# Minibinder design against a bacterial four-helix bundle protein

The target is a bacterial four-helix bundle protein, possibly one domain of a longer chain. The site is a helical surface that mixes charged, polar and hydrophobic side chains.

Target sequence: MSERERLGEGARGRGGERAKERRGEGAKKGCEIVEKIRTNKELRVYQLSFEAGMSIYRLSKSFPKEEMYSLTDQIRRSSRSASGNIAEAFRKRKYTKSFISKLTDAEGEAAETQVWLDYALECGYIDKTDHSVLYDKYDHILSMIVNMSNNPSNCTI

Starting binder: MSDEEEALEEIARRAFRRLRRRYKRNGGNDPELMEKIFRQMERILRRVGLPELYPPFVEEFRALA

Here is the predicted structure of the unmutated complex.
Amino acid sequence: MSERERLGEGARGRGGERAKERRGEGAKKGCEIVEKIRTNKELRVYQLSFEAGMSIYRLSKSFPKEEMYSLTDQIRRSSRSASGNIAEAFRKRKYTKSFISKLTDAEGEAAETQVWLDYALECGYIDKTDHSVLYDKYDHILSMIVNMSNNPSNCTI
Amino acid sequence: MSDEEEALEEIARRAFRRLRRRYKRNGGNDPELMEKIFRQMERILRRVGLPELYPPFVEEFRALA
Repeated sequence: MSERERLGEGARGRGGERAKERRGEGAKKGCEIVEKIRTNKELRVYQLSFEAGMSIYRLSKSFPKEEMYSLTDQIRRSSRSASGNIAEAFRKRKYTKSFISKLTDAEGEAAETQVWLDYALECGYIDKTDHSVLYDKYDHILSMIVNMSNNPSNCTI
Repeated sequence: MSDEEEALEEIARRAFRRLRRRYKRNGGNDPELMEKIFRQMERILRRVGLPELYPPFVEEFRALA
């Protein structure tokens, strides 16, 4: 985490001057602020995706029984996987490739949930208002995921 | 020409656009991600009843990648 070790001098330096002047004063505060901001953003996107998944669960309770093992199962699986993959990305934020990979998995599941919302609307299982509310919520989740994927340096230590 | 079939094709086309955006947002140079996207696309197309659209969607996706 800290650059104390790299601090040597030259090719084989030791805790040299470069790390000293910056890390002593602002390094701790700067690292905590960056970590806090990333954590808060990831917490917010997780909370939003979890809330969206609960909305999907409640909405799909009214789907016809014949959909229990088809559309209902599909939309609940994808919506829950979106939040699950976001949580997993948070756990892997120190490993940039894994962090981004889990975010792209979550993105895929959120997009799939929007497909099932379109299907539910076309089948007449939900009205246009419910469709728009949840569709737009997943658009917001997708935008947050994209922003996190494009700015991974703020999360890695 | 059925209104239902047109609606299902539009749903499939929206899914294609979302999955392509996912690929492009992630740099567009990731064979493992591309494979995940193709499997997801196939699953979606099968479930909406349009499995025959999978080969041409894959061809279009590769051409745009």

All structures and binding effects here are computed predictions, not experimental findings. Each trial changes the 65-residue binder and is compared with the reference, the best design so far. Residues numbered above 65 belong to the target.

## Helix 1 and an accompanying helix 2 position

Trial 1 makes R22K in binder helix 1. The starting design has no reliable pose, so its residues have no assignable contacts. The variant comes out behind in the prediction. It also lacks a reliable pose, leaving no structural explanation.

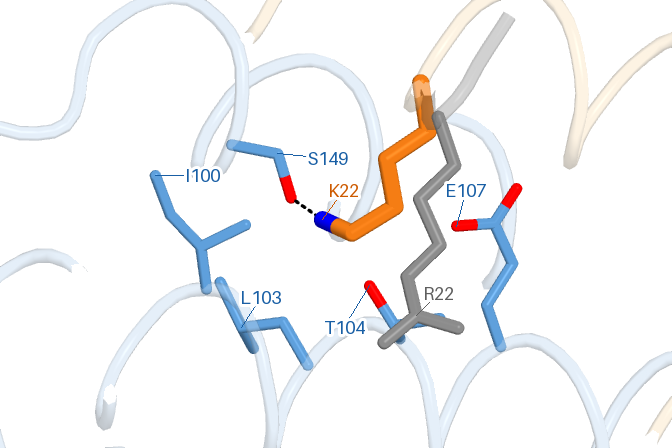
R22K near target Thr104 and Glu107, with the old binder overlaid on the new pose; the old side chain is gray, the new orange and target residues blue. The close-ups each come from a single predicted structure, whose polar contacts are dashed; the text counts only contacts that most of the models share.

Trial 2 combines R18E in helix 1 with R43K in helix 2. By the model, this variant is less likely to bind. Its placement remains uncertain, and the charge reversal cannot be separated from the milder change.

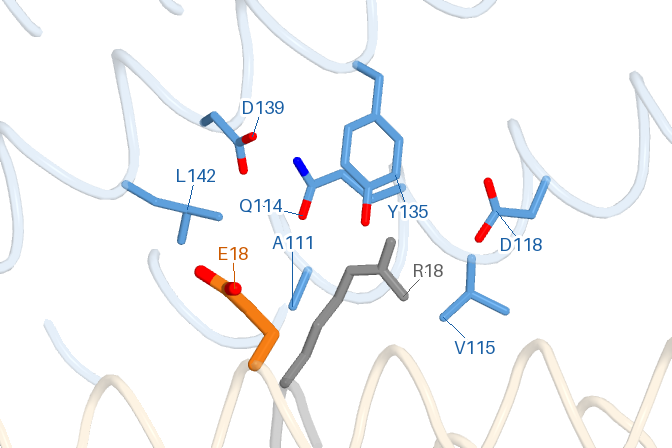
R18E near target Val115, Asp118 and Asp139.

Trial 3 replaces two helix 1 arginines through R14Y and R22Q. The pair falls behind in the prediction, again without dependable contacts to interpret.

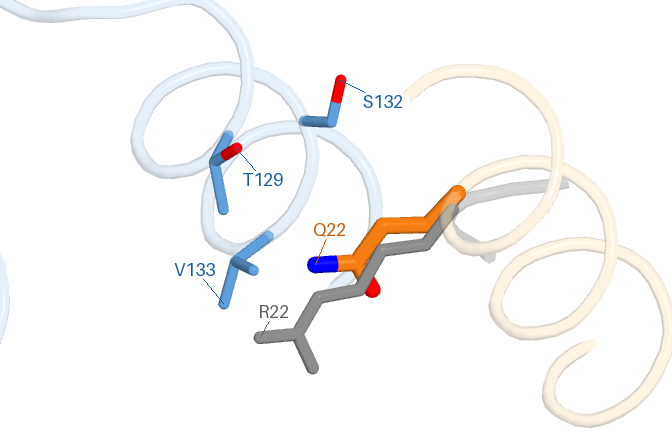
R22Q near target Thr129, Ser132 and Val133, with the old binder overlaid.

Trial 4 introduces A15V and N26D, both in helix 1. The model rates binding less likely. The pose stays unresolved, and the starting design remains the reference.

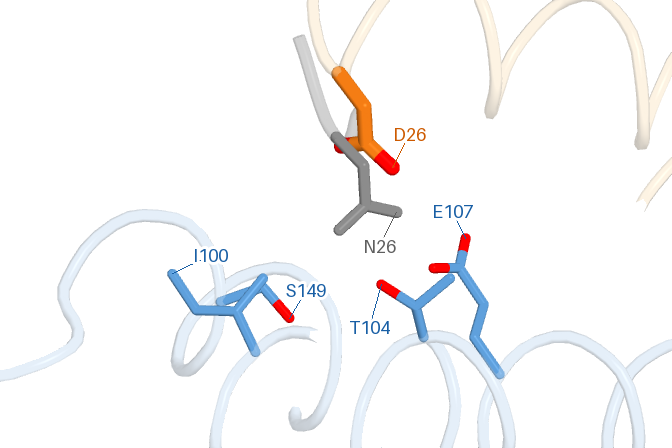
N26D near target Thr104 and Glu107.

Trial 5 makes R18I alone in helix 1. It comes out far ahead in the prediction and becomes the reference. The binder now has a defined pose, with Ile18 against target Ala111, Gln114, Val115 and Tyr135. A compact hydrophobic side chain probably suits this largely nonpolar patch better than a long, charged one.

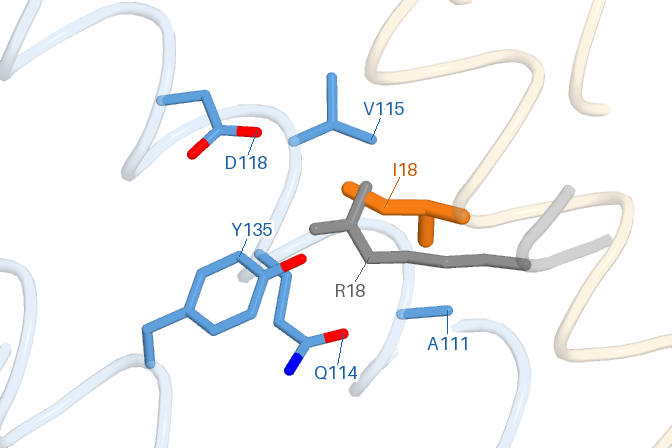
R18I with target Ala111, Gln114, Val115 and Tyr135.

## Contacts along helices 1 and 2

Trial 6 pairs L8Y with R25L in helix 1. Binder Leu8 rests on target Tyr119, while Arg25 forms a salt bridge with Asp139 and lies against Leu142 and Val146. The variant is much less likely to bind, by the model, and loses its reliable pose. Either the added bulk or the missing charge could be responsible.

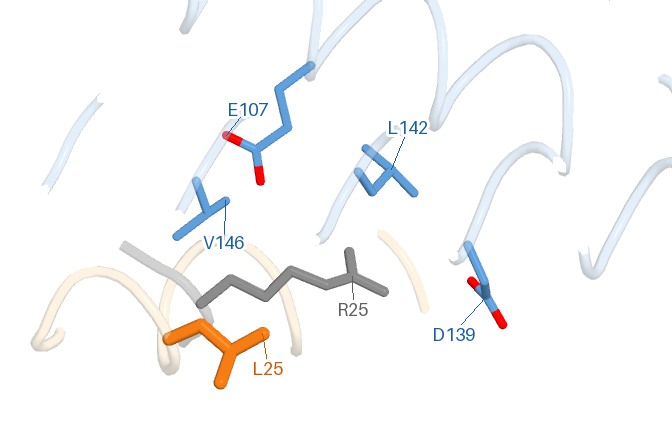
R25L, overlaid on the earlier pose, near target Asp139, Leu142 and Val146.

Trial 7 combines R47K in helix 2 with L53E in helix 3. Binder Arg47 hydrogen-bonds to target Gln74 and packs against it and Trp116; Leu53 has no consistent target contact. The prediction puts the pair far behind. Lys47 keeps the hydrogen bond and adds a salt bridge to Glu112, while Glu53 makes no lasting contact. The pose shifts, however, and despite gains elsewhere, binder Ala15 and Ile18 leave target Val115. That loss may matter, but neither change is isolated.

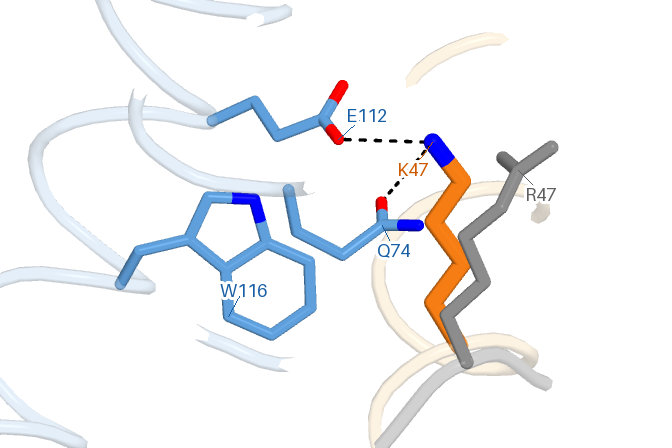
R47K with target Gln74, Glu112 and Trp116, with the old binder overlaid.

Trial 8 makes R22W in helix 1, where arginine hydrogen-bonds to the backbone of target Thr104 and lies against Glu107 and Gly108. By the model, binding becomes much less likely. Tryptophan keeps the packing and hydrogen-bonds to Glu107 instead. These similar contacts do not explain so large a drop.

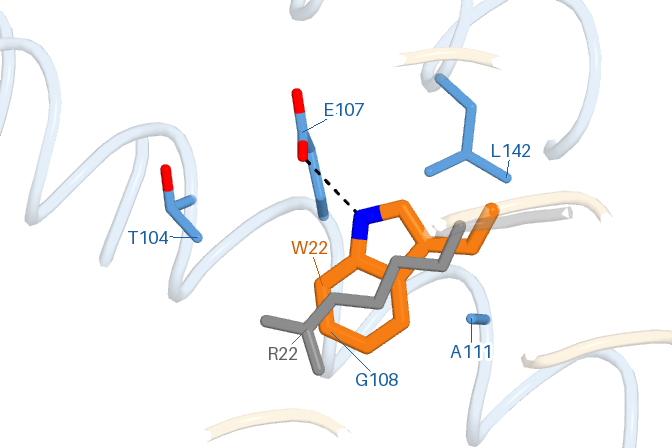
R22W with target Thr104, Glu107 and Gly108.

Trial 9 tests R25K, replacing the arginine that pairs with target Asp139. It comes out far behind in the prediction. Lysine hydrogen-bonds to Ser143 and still touches Val146, but loses Asp139 and Leu142. Positive charge alone seems insufficient; arginine's reach and broad guanidinium group probably matter.

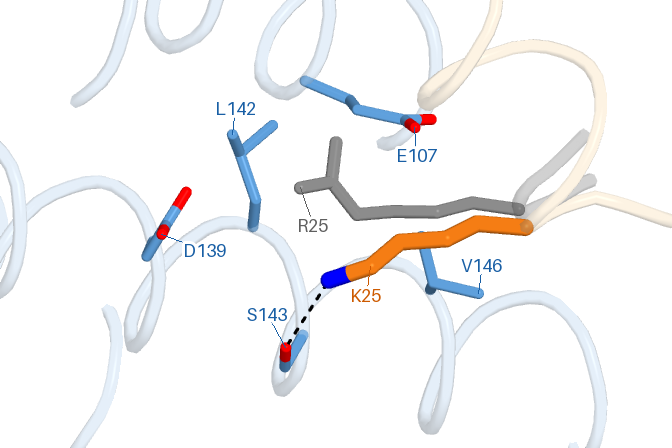
R25K near target Asp139, Ser143 and Val146.

Trial 10 joins R14L in helix 1 to I44V in helix 2. Binder Arg14 forms a salt bridge with target Asp118, and Ile44 packs against Glu112, Val115 and Trp116. The model finds the variant far less likely to bind and cannot place it reliably. The lost charge, reduced packing or both could contribute.

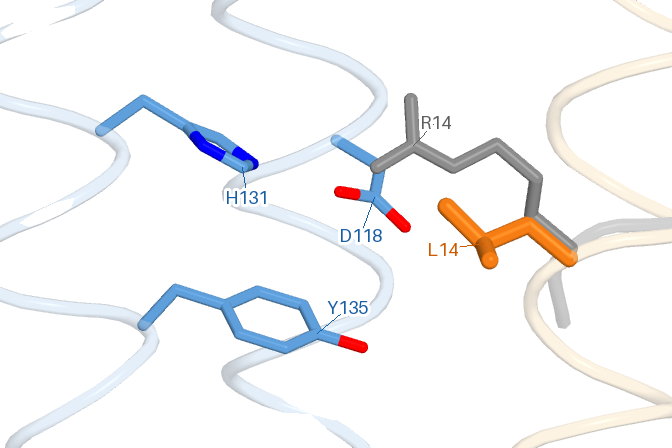
R14L, overlaid on the earlier pose, near target Asp118 and Tyr135.

Trial 11 makes Q40S in helix 2, where glutamine hydrogen-bonds to target Glu112 and the Gly108 backbone. The variant lands far behind in the prediction, with no dependable pose. Serine is probably too short to bridge these partners.

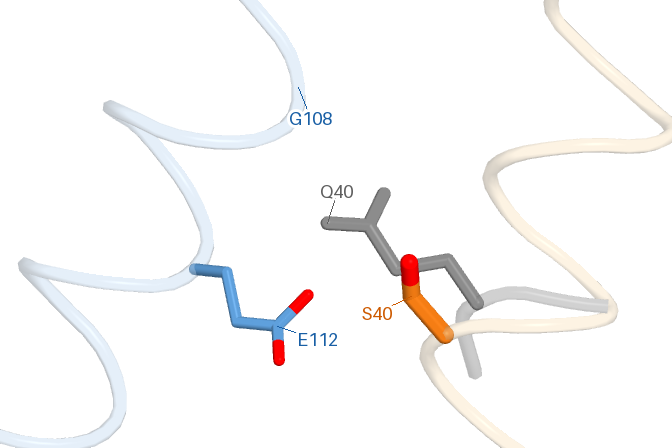
Q40S, overlaid on the earlier pose, near target Gly108 and Glu112.

Trial 12 enlarges a helix 2 residue touching target Tyr119 through V48L. Binding is less likely, by the model. Leucine still meets Tyr119, but binder Leu8 no longer does, suggesting that the extra bulk disturbs their shared packing.

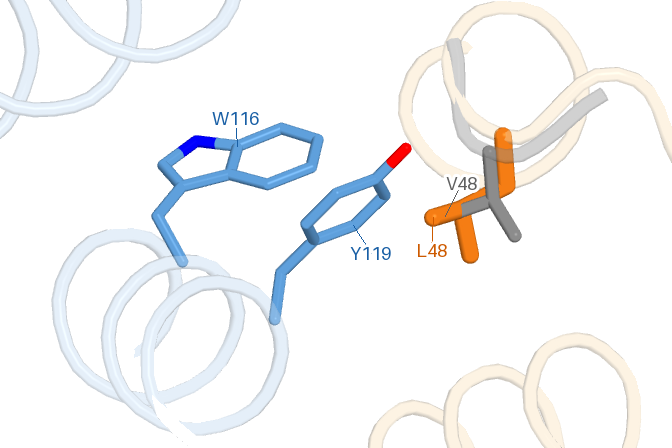
V48L with target Trp116 and Tyr119.

Trial 13 makes R25A, removing the side chain that reaches target Asp139, Leu142 and Val146. The prediction places it far behind, and the pose becomes uncertain. Together with the leucine and lysine variants, this points to a specific need for arginine here.

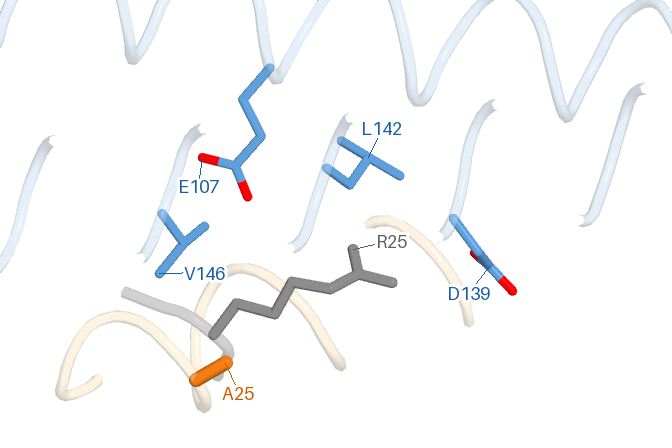
R25A, overlaid on the earlier pose, near target Asp139, Leu142 and Val146.

Trial 14 introduces A7E in helix 1, where alanine only grazes target Glu122. This variant is much less likely to bind, by the model. No reliable pose remains; repulsion between the glutamates is a plausible cause.

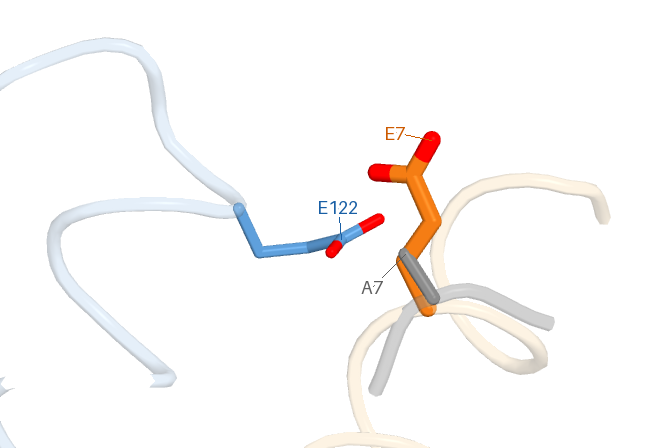
A7E, overlaid on the earlier pose, near target Glu122.

Trial 15 makes L33S in helix 2, where leucine lightly brushes target Thr104. It comes out far behind in the prediction. Serine makes no consistent target contact, while binder Val48 gains one with Trp116. These small differences do not explain the result, though serine may weaken the binder's own helix.

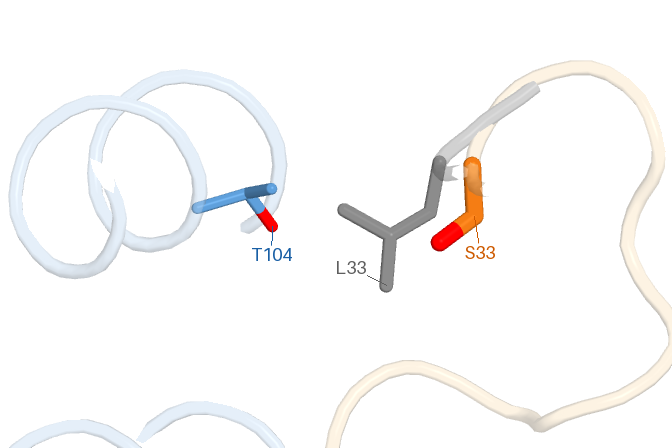
L33S near target Thr104.

Trial 16 tests I44Q, replacing the isoleucine against target Glu112, Val115 and Trp116. The model rates binding far less likely. The binder adopts a different pose, with Gln44 on Tyr119. A polar amide probably fits poorly on the original hydrophobic surface. The R18I design remains the reference.

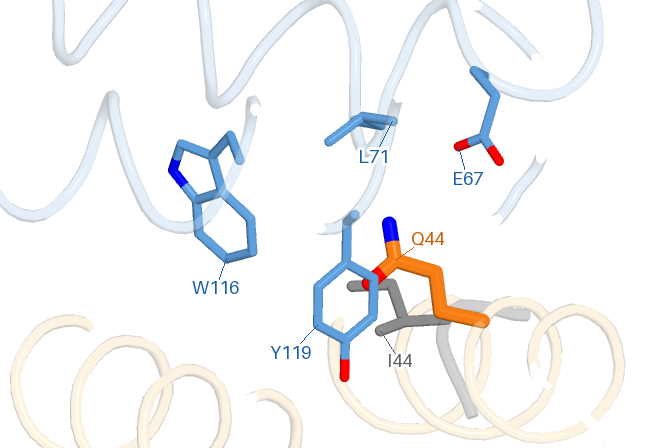
I44Q near target Trp116 and Tyr119, with the old binder overlaid.

## Around target Glu107, Gln74 and Asp139

Trial 17 makes N26R in helix 1, where asparagine hydrogen-bonds to target Glu107. It comes out ahead in the prediction and becomes the reference. Arg26 forms a salt bridge with Glu107, hydrogen-bonds to Thr104 and packs against Val146. Binder Arg22 also gains a salt bridge to Glu107. A long, positive side chain appears to suit this acidic spot, consistent with the setback when aspartate was tried alongside A15V.

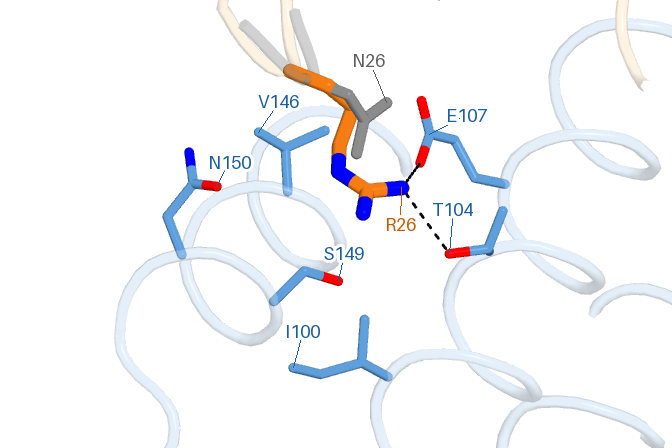
N26R with target Thr104, Glu107 and Val146.

Trial 18 combines R22W with R47K. Binder Arg22 now contacts target Thr104, Glu107 and Gly108, while Arg47 meets Gln74 and Trp116. By the model, the variant is more likely to bind, and both changes enter the reference. Trp22 packs across Thr104, Glu107 and Gly108, trading the salt bridge to Glu107 for a hydrogen bond. Lys47 retains its packing but not its hydrogen bond.

Elsewhere, binder Arg25 leaves Leu142 and Val146 and gains a backbone hydrogen bond with Asn150. Binder Arg26 reaches Ser149, and Lys36 bonds to the Ser101 backbone. Both changes appeared earlier in designs predicted to fare far worse, so context seems important. Arg26 may now supply the charge that tryptophan lacks, but neither change can be credited alone.

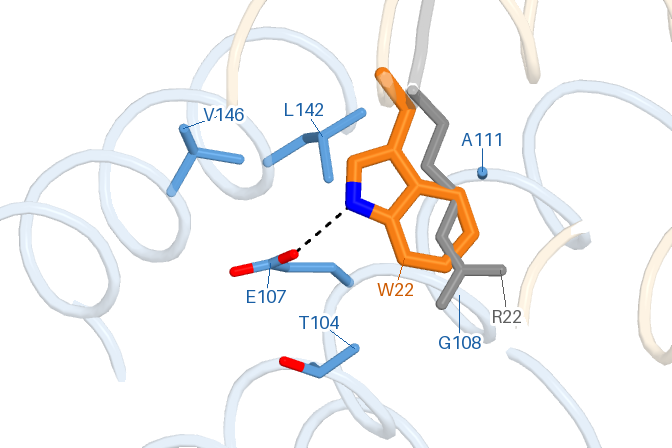
R22W with target Thr104, Glu107 and Gly108.

Trial 19 pairs I18K with R21Q in helix 1. Binder Ile18 occupies the patch around target Val115, and Arg21 forms a salt bridge with Asp139. The pair falls far behind in the prediction. Lys18 bonds to Gln114 and Asp139 but leaves Ala111, Val115 and Tyr135, while Gln21 has no lasting contact. Binder Arg25 loses Asp139, and Arg43 loses Gln74 and Arg77. The changes are not separable, but every charged residue tried at position 18 accompanies a poorer prediction than isoleucine.

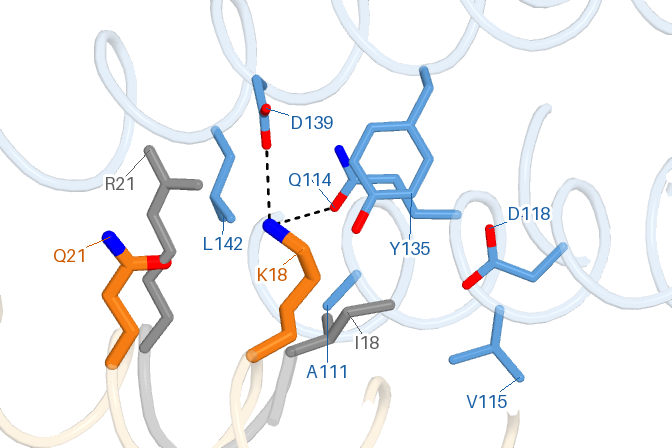
I18K and R21Q near target Gln114, Val115, Tyr135 and Asp139.

## The complete interface

The best design is that of trial 18, carrying R18I, R22W, N26R and R47K. It comes out far ahead of the start in the prediction, with a confidently modelled interface.

Final binder: MSDEEEALEEIARRAFRILRRWYKRRGGNDPELMEKIFRQMERILRKVGLPELYPPFVEEFRALA

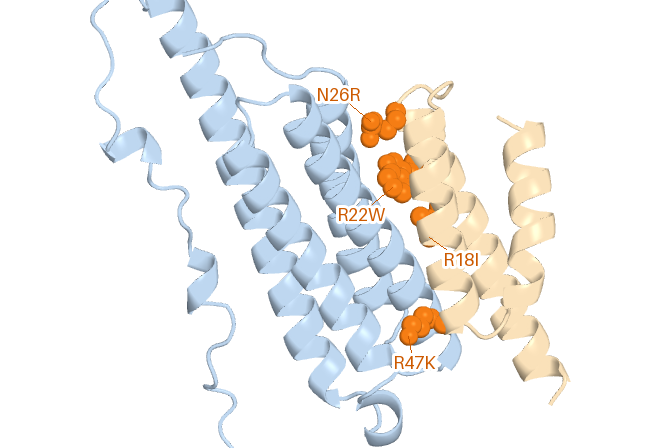
The final complex, with the target pale blue, the binder pale orange and changed side chains as orange spheres.

The predictions favor a hydrophobic center on binder helices 1 and 2. Ile18, the clearest single gain, joins Ala15 and Ile44 around target Val115. Binder Leu8, Ile11 and Val48 cover target Tyr119, with Val48 and Lys47 against Trp116.

Around this center, the model favors long side chains that reach the target's acidic residues. Binder Arg25 and Arg21 pair with Asp139, Arg26 with Glu107, and Arg14 with Glu122. Binder Gln40 and Arg43 meet Glu112, and Lys36 meets Asp105. Of these, positions 25, 26 and 40 have support from single changes. Trp22 is favored only in the company of Arg26 and Lys47.

The predictions argue against charge at binder position 18, glutamine at 44, glutamate at 7, extra bulk at 48, serine at 33 or 40, and replacing Arg25, even with lysine.